# Fitting a minibinder to a bacterial ribonucleotide reductase

A histidine sits at the end of a helix on our target, a bacterial ribonucleoside-diphosphate reductase. Beside it stretches a surface rich in leucine and methionine, bordered by two arginines. We start with a 93-residue helical binder.

Target: MSGPRELPPTRPAITHRFQVAGHKGYITVGLYEDGSPGEIFITMAKEGSTLPGLMDALAATASLALQHGTPLYALCRRLAYMHFEPSGPTDNPEIPYAHSVVDYVFRWLALRFLPEDERAAIGVAGGTKDSPSCPTCGSPLLRRNGHASCPRCGEEAVGQG

Starting binder: SKSDESDSSKGEVVAVFLAFIKILAAAYESGDPNAQSFYDDLMNSDAFYKFVKELLKVMSPDDLKDFLDELDDSEDPEVRKAIEKMKEAIKKS

Backbone model:
């Protein structure tokens, strides 16, 4: 049967607080039983602008796309590194600078949910500013002798040195 | 000075709308057989019409049509289809 892959009525979720250039928000990711993302909410503080409502609509569109089989990689590939305000420093050492709220959200999702080869293909693996992140928990990976490991969850991408 | 505030708000709305278009393109690029059902559900969703409504707050219907015509040159057929649907929604609103 073609059609959307439904999320169960009760599902696990990850809620992540973020800040881009002083603008606060939350990402909530509802998960399927296999741990893959099936819905995304982006909640921003209201300040009499249209941005929070537009972020809400964008997240709903991305959620619908995921539920209809669009790979998360395809979303992250197109949305990471978009440039628009607010942009600037963040309080997340994995993403110390964000070029937009959308850039932050989709890089955070890429770091959290995508395997290393997909993260590398979209450019989220790099130097200290864009250090690769653990595919399981999204933490910055430690690179040693061509190996990458997660100091937080112990995930090993290539042998730990 | 007052045009600066208006331009900033317009820039944010346009940028988030372009992000929305990129999601449509991602669904097309994936080649998933469910992509048509995604577009059907999206075109019946509040999110689609919210973008049209917010764009009309920052640009006239004529300016919006000109903007959408510029995007209609996309190499992505699903972006072009989304643009056509938005033009229809503008006529009905």
């Amino acid at each position: 049967m073609s059609g959307p892959r439904e999320l169960p009525p009760t599902r696990p979720a990850i809620t992540h607080r973020f800040q881009v250039a002083g603008h606060k928000g939350y990402i909530t990711v509802g998960l399927y039983e296999d741990g893959s993302p099936g819905e995304i909410f982006i909640t921003m503080a209201k300040e009499g602008s249209t941005l929070p409502g537009l972020m809400d609509a964008l997240a709903a569109t991305a959620s619908l796309a995921l539920q209809h089989g669009t790979p998360l990689y395809a979303l992250c590939r197109r949305l990471a590194y978009m440039h628009f305000e607010p942009s600037g420093p963040t309080d997340n050492p994995e993403i110390p600078y964000a070029h937009s709220v959308v850039d932050y959200v989709f890089r955070w999702l890429a770091l959290r949910f995508l395997p290393e080869d997909e993260r590398a293909a979209i450019g989220v693996a790099g130097g200290t500013k864009d250090s690769p992140s653990c595919p399981t928990c999204g933490s910055p990976l430690l690179r040693r002798n061509g190996h990458a490991s997660c100091p937080r969850c112990g995930e090993e991408a290539v042998g730990q040195g | 000075s007052k045009s600066d505030e208006s331009d900033s708000s317009k820039g944010e709305v346009v940028a988030v709308f372009l992000a929305f278009i990129k999601i449509l393109a991602a669904a097309y690029e994936s080649g998933d057989p469910n992509a048509q059902s995604f577009y059907d559900d999206l075109m019946n969703s509040d999110a689609f019409y919210k973008f049209v409504k917010e764009l009309l707050k920052v640009m006239s219907p004529d300016d919006l049509k000109d903007f959408l015509d510029e995007l209609d040159d996309s190499e992505d057929p699903e972006v072009r289809k989304a643009i056509e649907k938005m033009k229809e929604a503008i006529k009905k609103s």

Nothing here is measured in a lab: every structure and outcome comes from computation. Each mutant is built on the current lead and compared with it. All changes are to the binder.

## Helices 1 and 2

Problem: Does K22->S + S37->K cost us any binding?

Solution: No, predicted binding holds, and the lead stays. On helix 1, serine only grazes the target's R78, L79 and M82, where lysine rested. On helix 2, K37 gives up a hydrogen bond to the target's histidine, H68. Neither original contact seems essential.

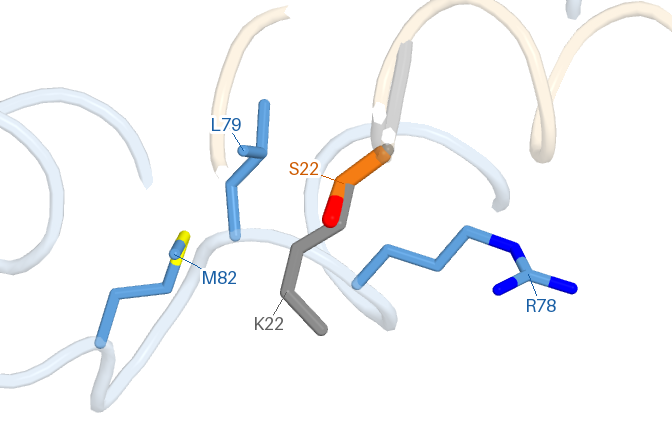
K22->S beside the target's R78, L79 and M82, with the old side chain gray, the new one orange and the target blue. Only one of the repeated predictions is pictured each time, with dashes for its possible hydrogen bonds; the text counts only contacts that most of the models share.

Problem: If the binder carried K22->E + F38->H, would it bind more strongly?

Solution: No, it is predicted to weaken. E22 forms a salt bridge with the target's R78 but leaves L79 and M82. On helix 2, H38 hydrogen-bonds to the target's H68 backbone but abandons L64 and A65. The polar gains may not repay the lost nonpolar contact.

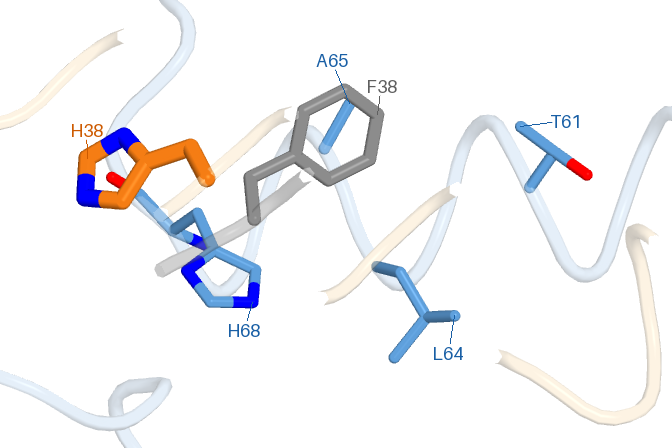
F38->H near the target's T61, L64, A65 and H68.

Problem: Could you say whether E12->D + F38->R favors binding?

Solution: It is unfavorable in the model. D12, on helix 1, gains a hydrogen bond to the target's E85 backbone, and R38 bonds to the target's H68 backbone and T70. Yet position 38 again leaves L64 and A65, suggesting that this patch prefers a hydrophobic ring.

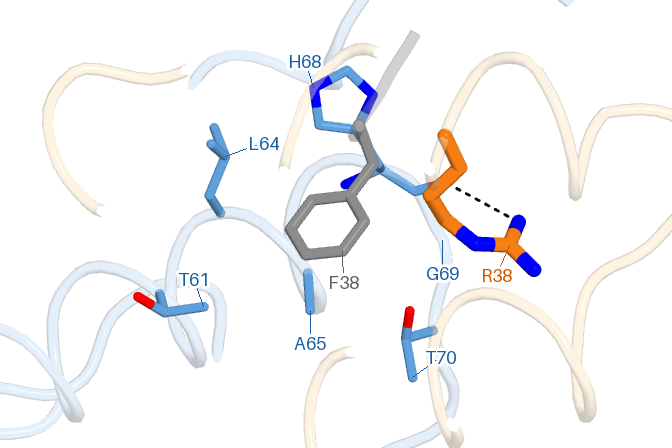
F38->R near the target's L64, A65, H68 and T70.

Problem: What does V16->A + E29->L do to the interaction?

Solution: It loosens the predicted interaction. Both changes lie on helix 1. Valine touches the target's L54, M55, L58 and F84, while the smaller alanine reaches only L54. Uncharged L29 forfeits salt bridges to the target's R77 and R78. Either loss could be responsible.

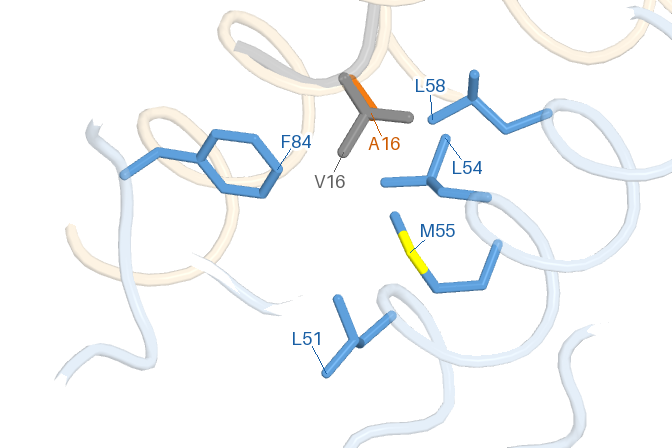
V16->A facing the target's L54, M55, L58 and F84.

Problem: Do we give up any binding with A27->V + S37->G?

Solution: No, predicted binding improves, and this mutant becomes the current lead. On helix 1, valine settles against the target's T70, which alanine only brushes. G37 drops the hydrogen bond to the target's H68. The added bulk at 27 may help, but the two changes cannot be separated.

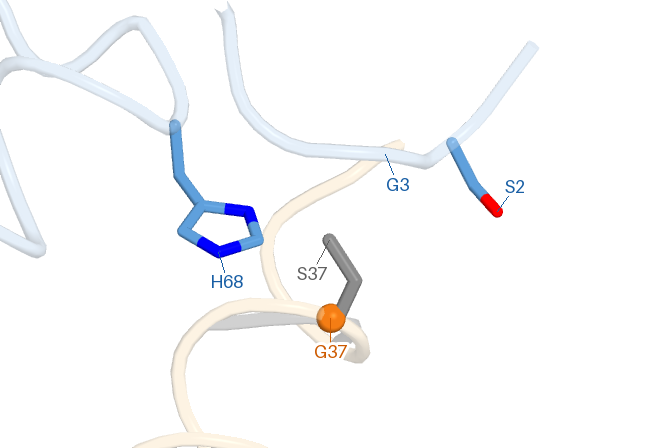
S37->G near the target's S2, G3 and H68.

## Helix 3 and the length of helix 1

Problem: Would K50->R + F51->D strengthen binding?

Solution: No, modelled binding weakens sharply. On helix 3, K50 lies against the target's G53 and A57, and F51 covers L54, A57 and L58. Neither replacement keeps a steady contact. A carboxylate is probably a poor match for those leucines.

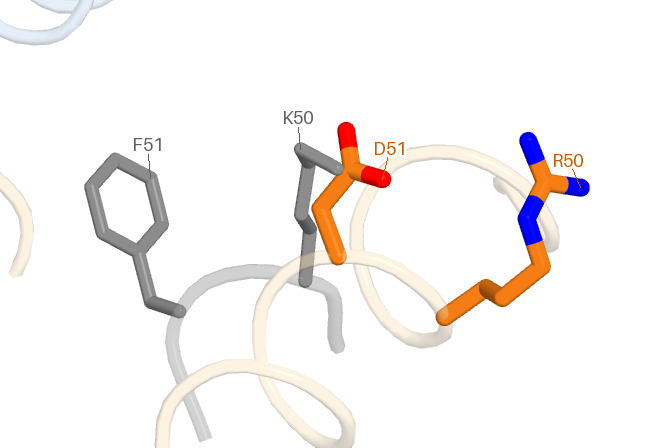
K50->R + F51->D, with the old binder laid onto the new pose and no target residue close enough to draw.

Problem: Is E5->Y + L18->N a favorable pair of changes?

Solution: It is predicted to be neutral, so the lead stays. Tyrosine loses E5's hydrogen bond to the target's S49, while N18, like the leucine, only skims the target's M82. Both helix 1 positions look peripheral.

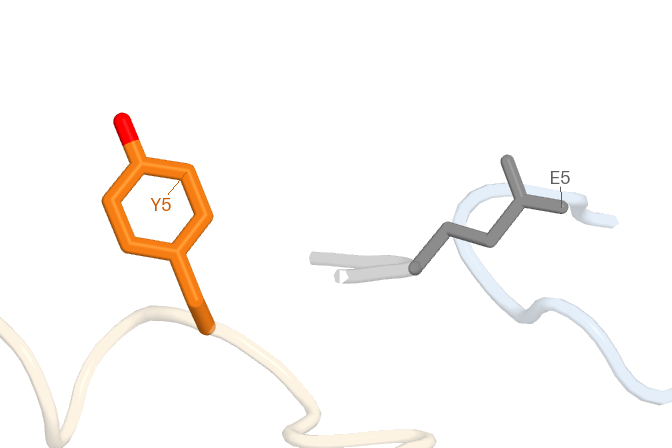
E5->Y, with the old binder laid onto the new pose and no target residue close enough to draw.

Problem: How does A19->K + F38->D affect the interaction?

Solution: The predicted interaction is far looser, and the model cannot place the binder reliably. In the lead, A19 on helix 1 meets the target's L58 and M82, and F38 covers T61, L64, A65 and H68. Burying charges at both sites is plausibly costly, though the new contacts are unknown.

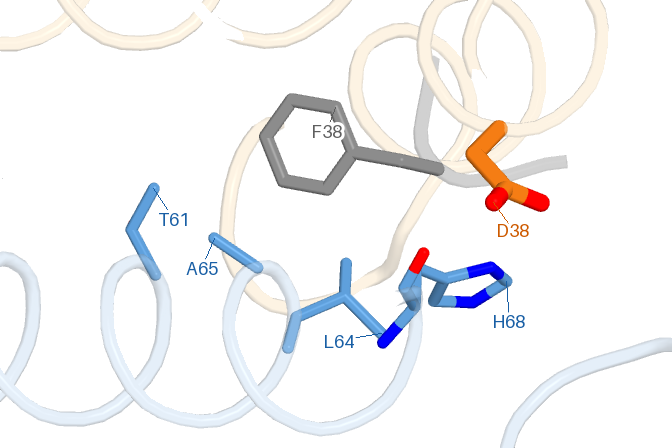
F38->D, shown with the target's T61, L64, A65 and H68.

Problem: Does V13->A + K22->A cost us anything?

Solution: No, it gains predicted binding and becomes the current lead. Both helix 1 positions lose contact: 13 with the target's T50 and L54, and 22 with R78, L79 and M82. Elsewhere, the binder's E12 gains a salt bridge to K46, its E54 reaches G53, and its K57 reaches T50. Smaller side chains may let the binder seat better, but neither change earns the credit alone.

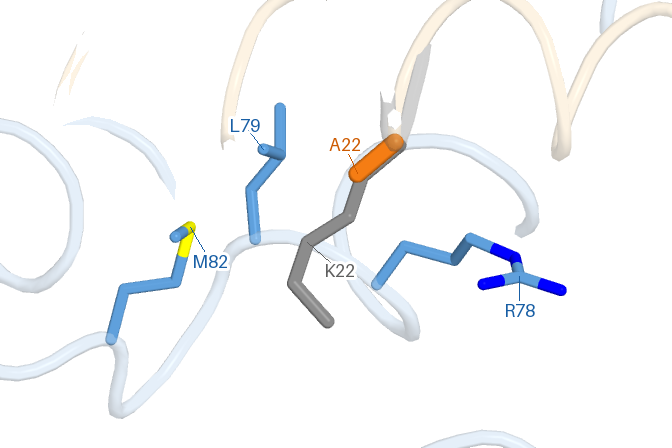
K22->A beside the target's R78, L79 and M82.

Problem: With E12->T + A25->N, would binding get stronger?

Solution: No, computed binding stays about the same, and we keep the lead. T12 trades the salt bridge to the target's K46 for contact with F84 and a hydrogen bond to the E85 backbone, perhaps an even exchange. Farther along helix 1, position 25 only grazes the target's R78 either way.

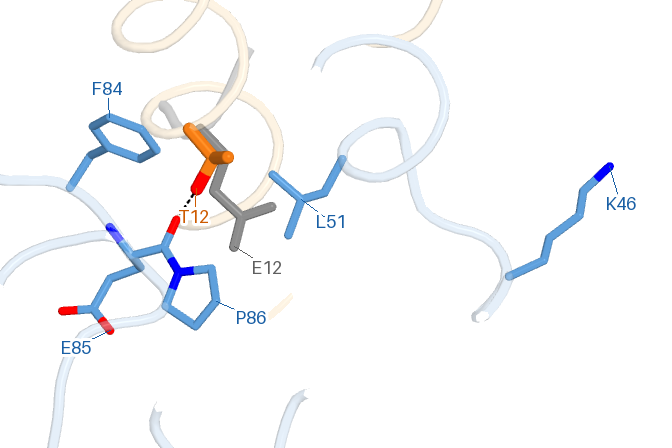
E12->T near the target's K46, F84 and E85.

## The loop after helix 1 and the central contacts

Problem: Would you call S30->E + G31->L favorable for binding?

Solution: No, the prediction is unfavorable. E30, ending helix 1, now leans on the target's P71 and A74, and L31, in the previously detached loop position, reaches H68. However, the binder's E12 loses its salt bridge and its F38 leaves the target's T61. The bulkier turn may shift the binder.

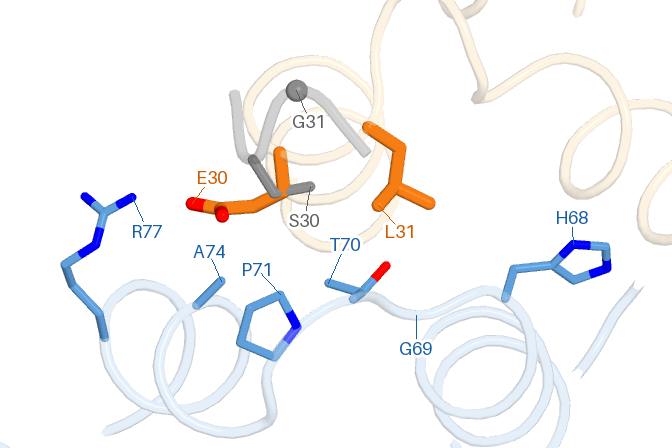
S30->E + G31->L near the target's H68, P71 and A74.

Problem: What does A19->W + F20->W do to the interaction?

Solution: It loosens it in the model. W19 extends beyond the target's L58 and M82 to M55, F84, S100 and V102. W20 keeps phenylalanine's contact with T61, hydrogen-bonds to it and reaches L58. But the binder's V16 loses F84 and its E12 loses contact with E85, so two large rings may crowd helix 1 out of position.

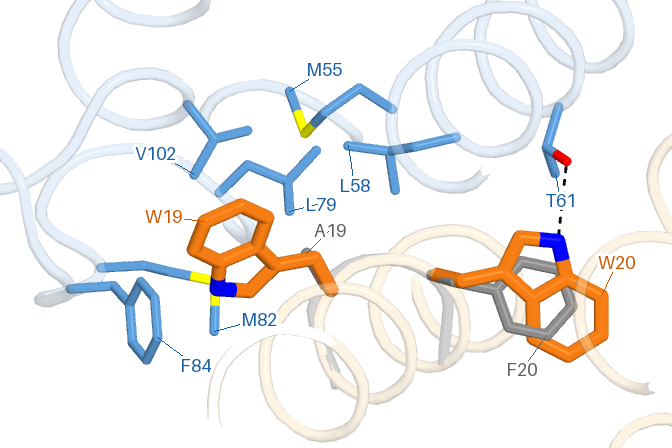
A19->W + F20->W near the target's M55, L58, T61, M82 and F84.

Problem: Is there a binding cost to F20->V + D32->S?

Solution: Yes, a large predicted loss. V20 touches the target's L58 instead of T61. In the loop, S32 bonds to the target's H68 backbone, abandoning aspartate's contact with G69 and hydrogen bond to the T70 backbone. The binder's A19 also slips off L58. Either change may unsettle the fit.

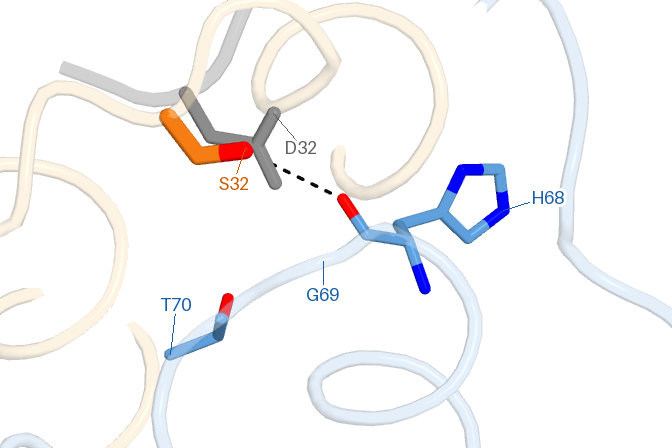
D32->S beside the target's H68, G69 and T70.

## Around the target's L54 and L64

Problem: If the binder carried A15->G + K50->R, would it hold more tightly?

Solution: No, predicted binding is about level, and the lead stays. G15, on helix 1, loses most contact with the target's F84. Arginine preserves lysine's salt bridge to the target's D56 and contact with A57. Its tolerance here points to F51->D as the likelier cause of the earlier helix 3 loss.

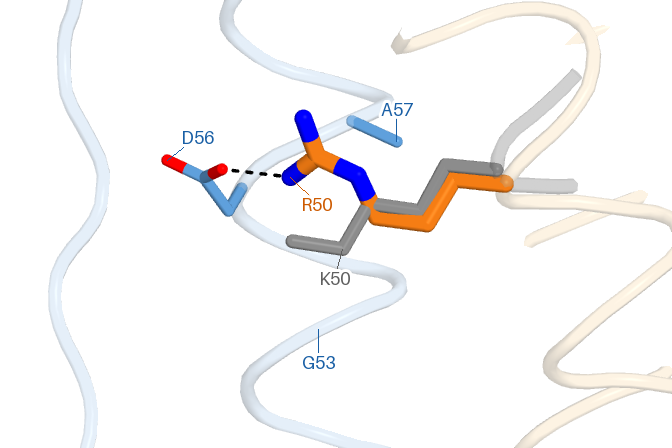
K50->R near the target's G53, D56 and A57.

Problem: Could you say whether V16->I + V58->I is favorable?

Solution: The model finds it neutral, leaving the lead in place. I16 keeps valine's hydrophobic partners and adds the target's L51, while position 58 on helix 3 still only brushes T50. The binder's E12 salt bridge and K57 contact disappear, possibly offsetting the gain.

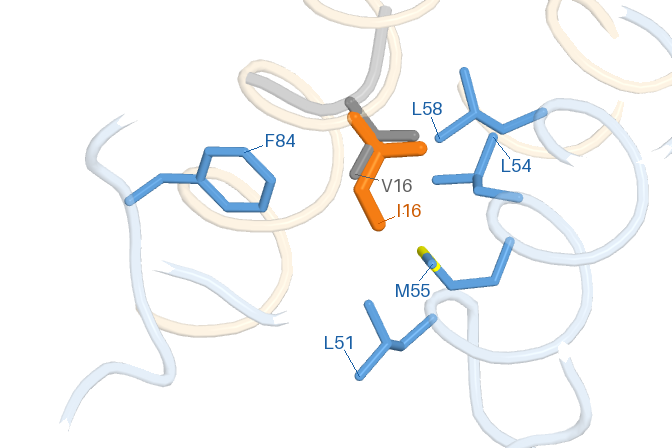
V16->I facing the target's L51, L54, M55, L58 and F84.

Problem: What does A25->S + D41->L do to the interaction?

Solution: Nothing notable is predicted, so the lead stands. S25 remains at the fringe of the target's R78. On helix 2, L41 keeps contact with the target's L64 but cannot make aspartate's hydrogen bond to H68, which appears dispensable.

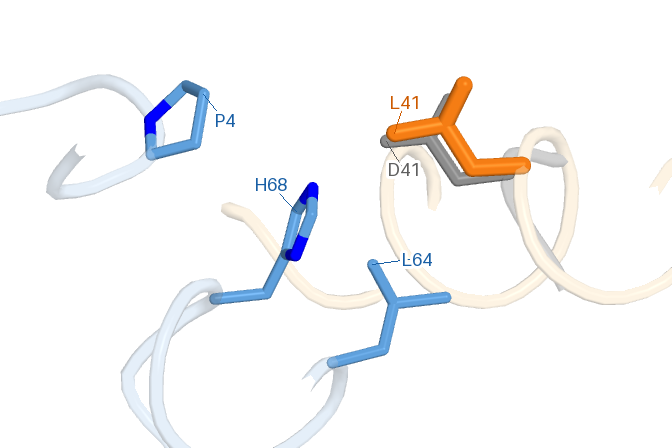
D41->L near the target's P4, L64 and H68.

## What this target wants

The best design carries V13->A + K22->A + A27->V + S37->G. It has a confidently modelled interface and is predicted to bind far better than the start.

Final binder: SKSDESDSSKGEAVAVFLAFIAILAAVYESGDPNAQGFYDDLMNSDAFYKFVKELLKVMSPDDLKDFLDELDDSEDPEVRKAIEKMKEAIKKS

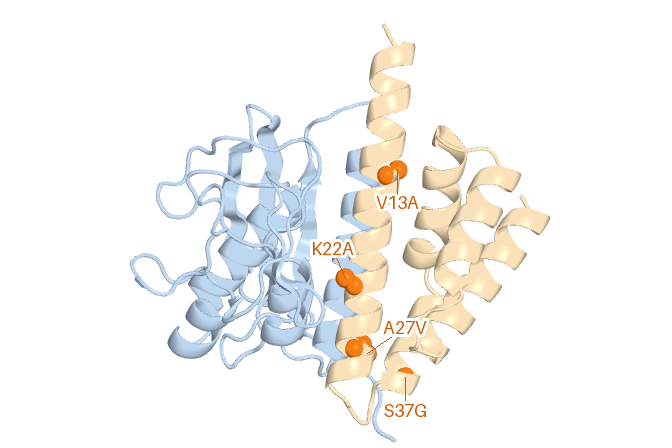
The final complex, with the target pale blue, the binder pale orange and the changed side chains as orange spheres.

The predictions favor a well-fitted hydrophobic center. On the binder, that means valine or isoleucine at 16, a small residue at 19, and phenylalanine at 20, 38 and 51, covering the target from L54 to H68 and across to M82 and F84. The binder's I23 and L42 also lie in this center, though neither is varied.

Around it, the favored design has alanine at 13 and 22, valine at 27, and glycine at 31 and 37. It keeps E29 by the target's arginines, D32 at the T70 backbone, and a positive residue at 50 facing D56. Binder positions 5, 15, 18, 25, 41 and 58 tolerate the changes tried.

Because changes come in pairs, single-position preferences remain inferences. The predictions argue against charged or polar residues in the center, paired tryptophans at 19 and 20, and added bulk at 30 and 31, even when these make new contacts.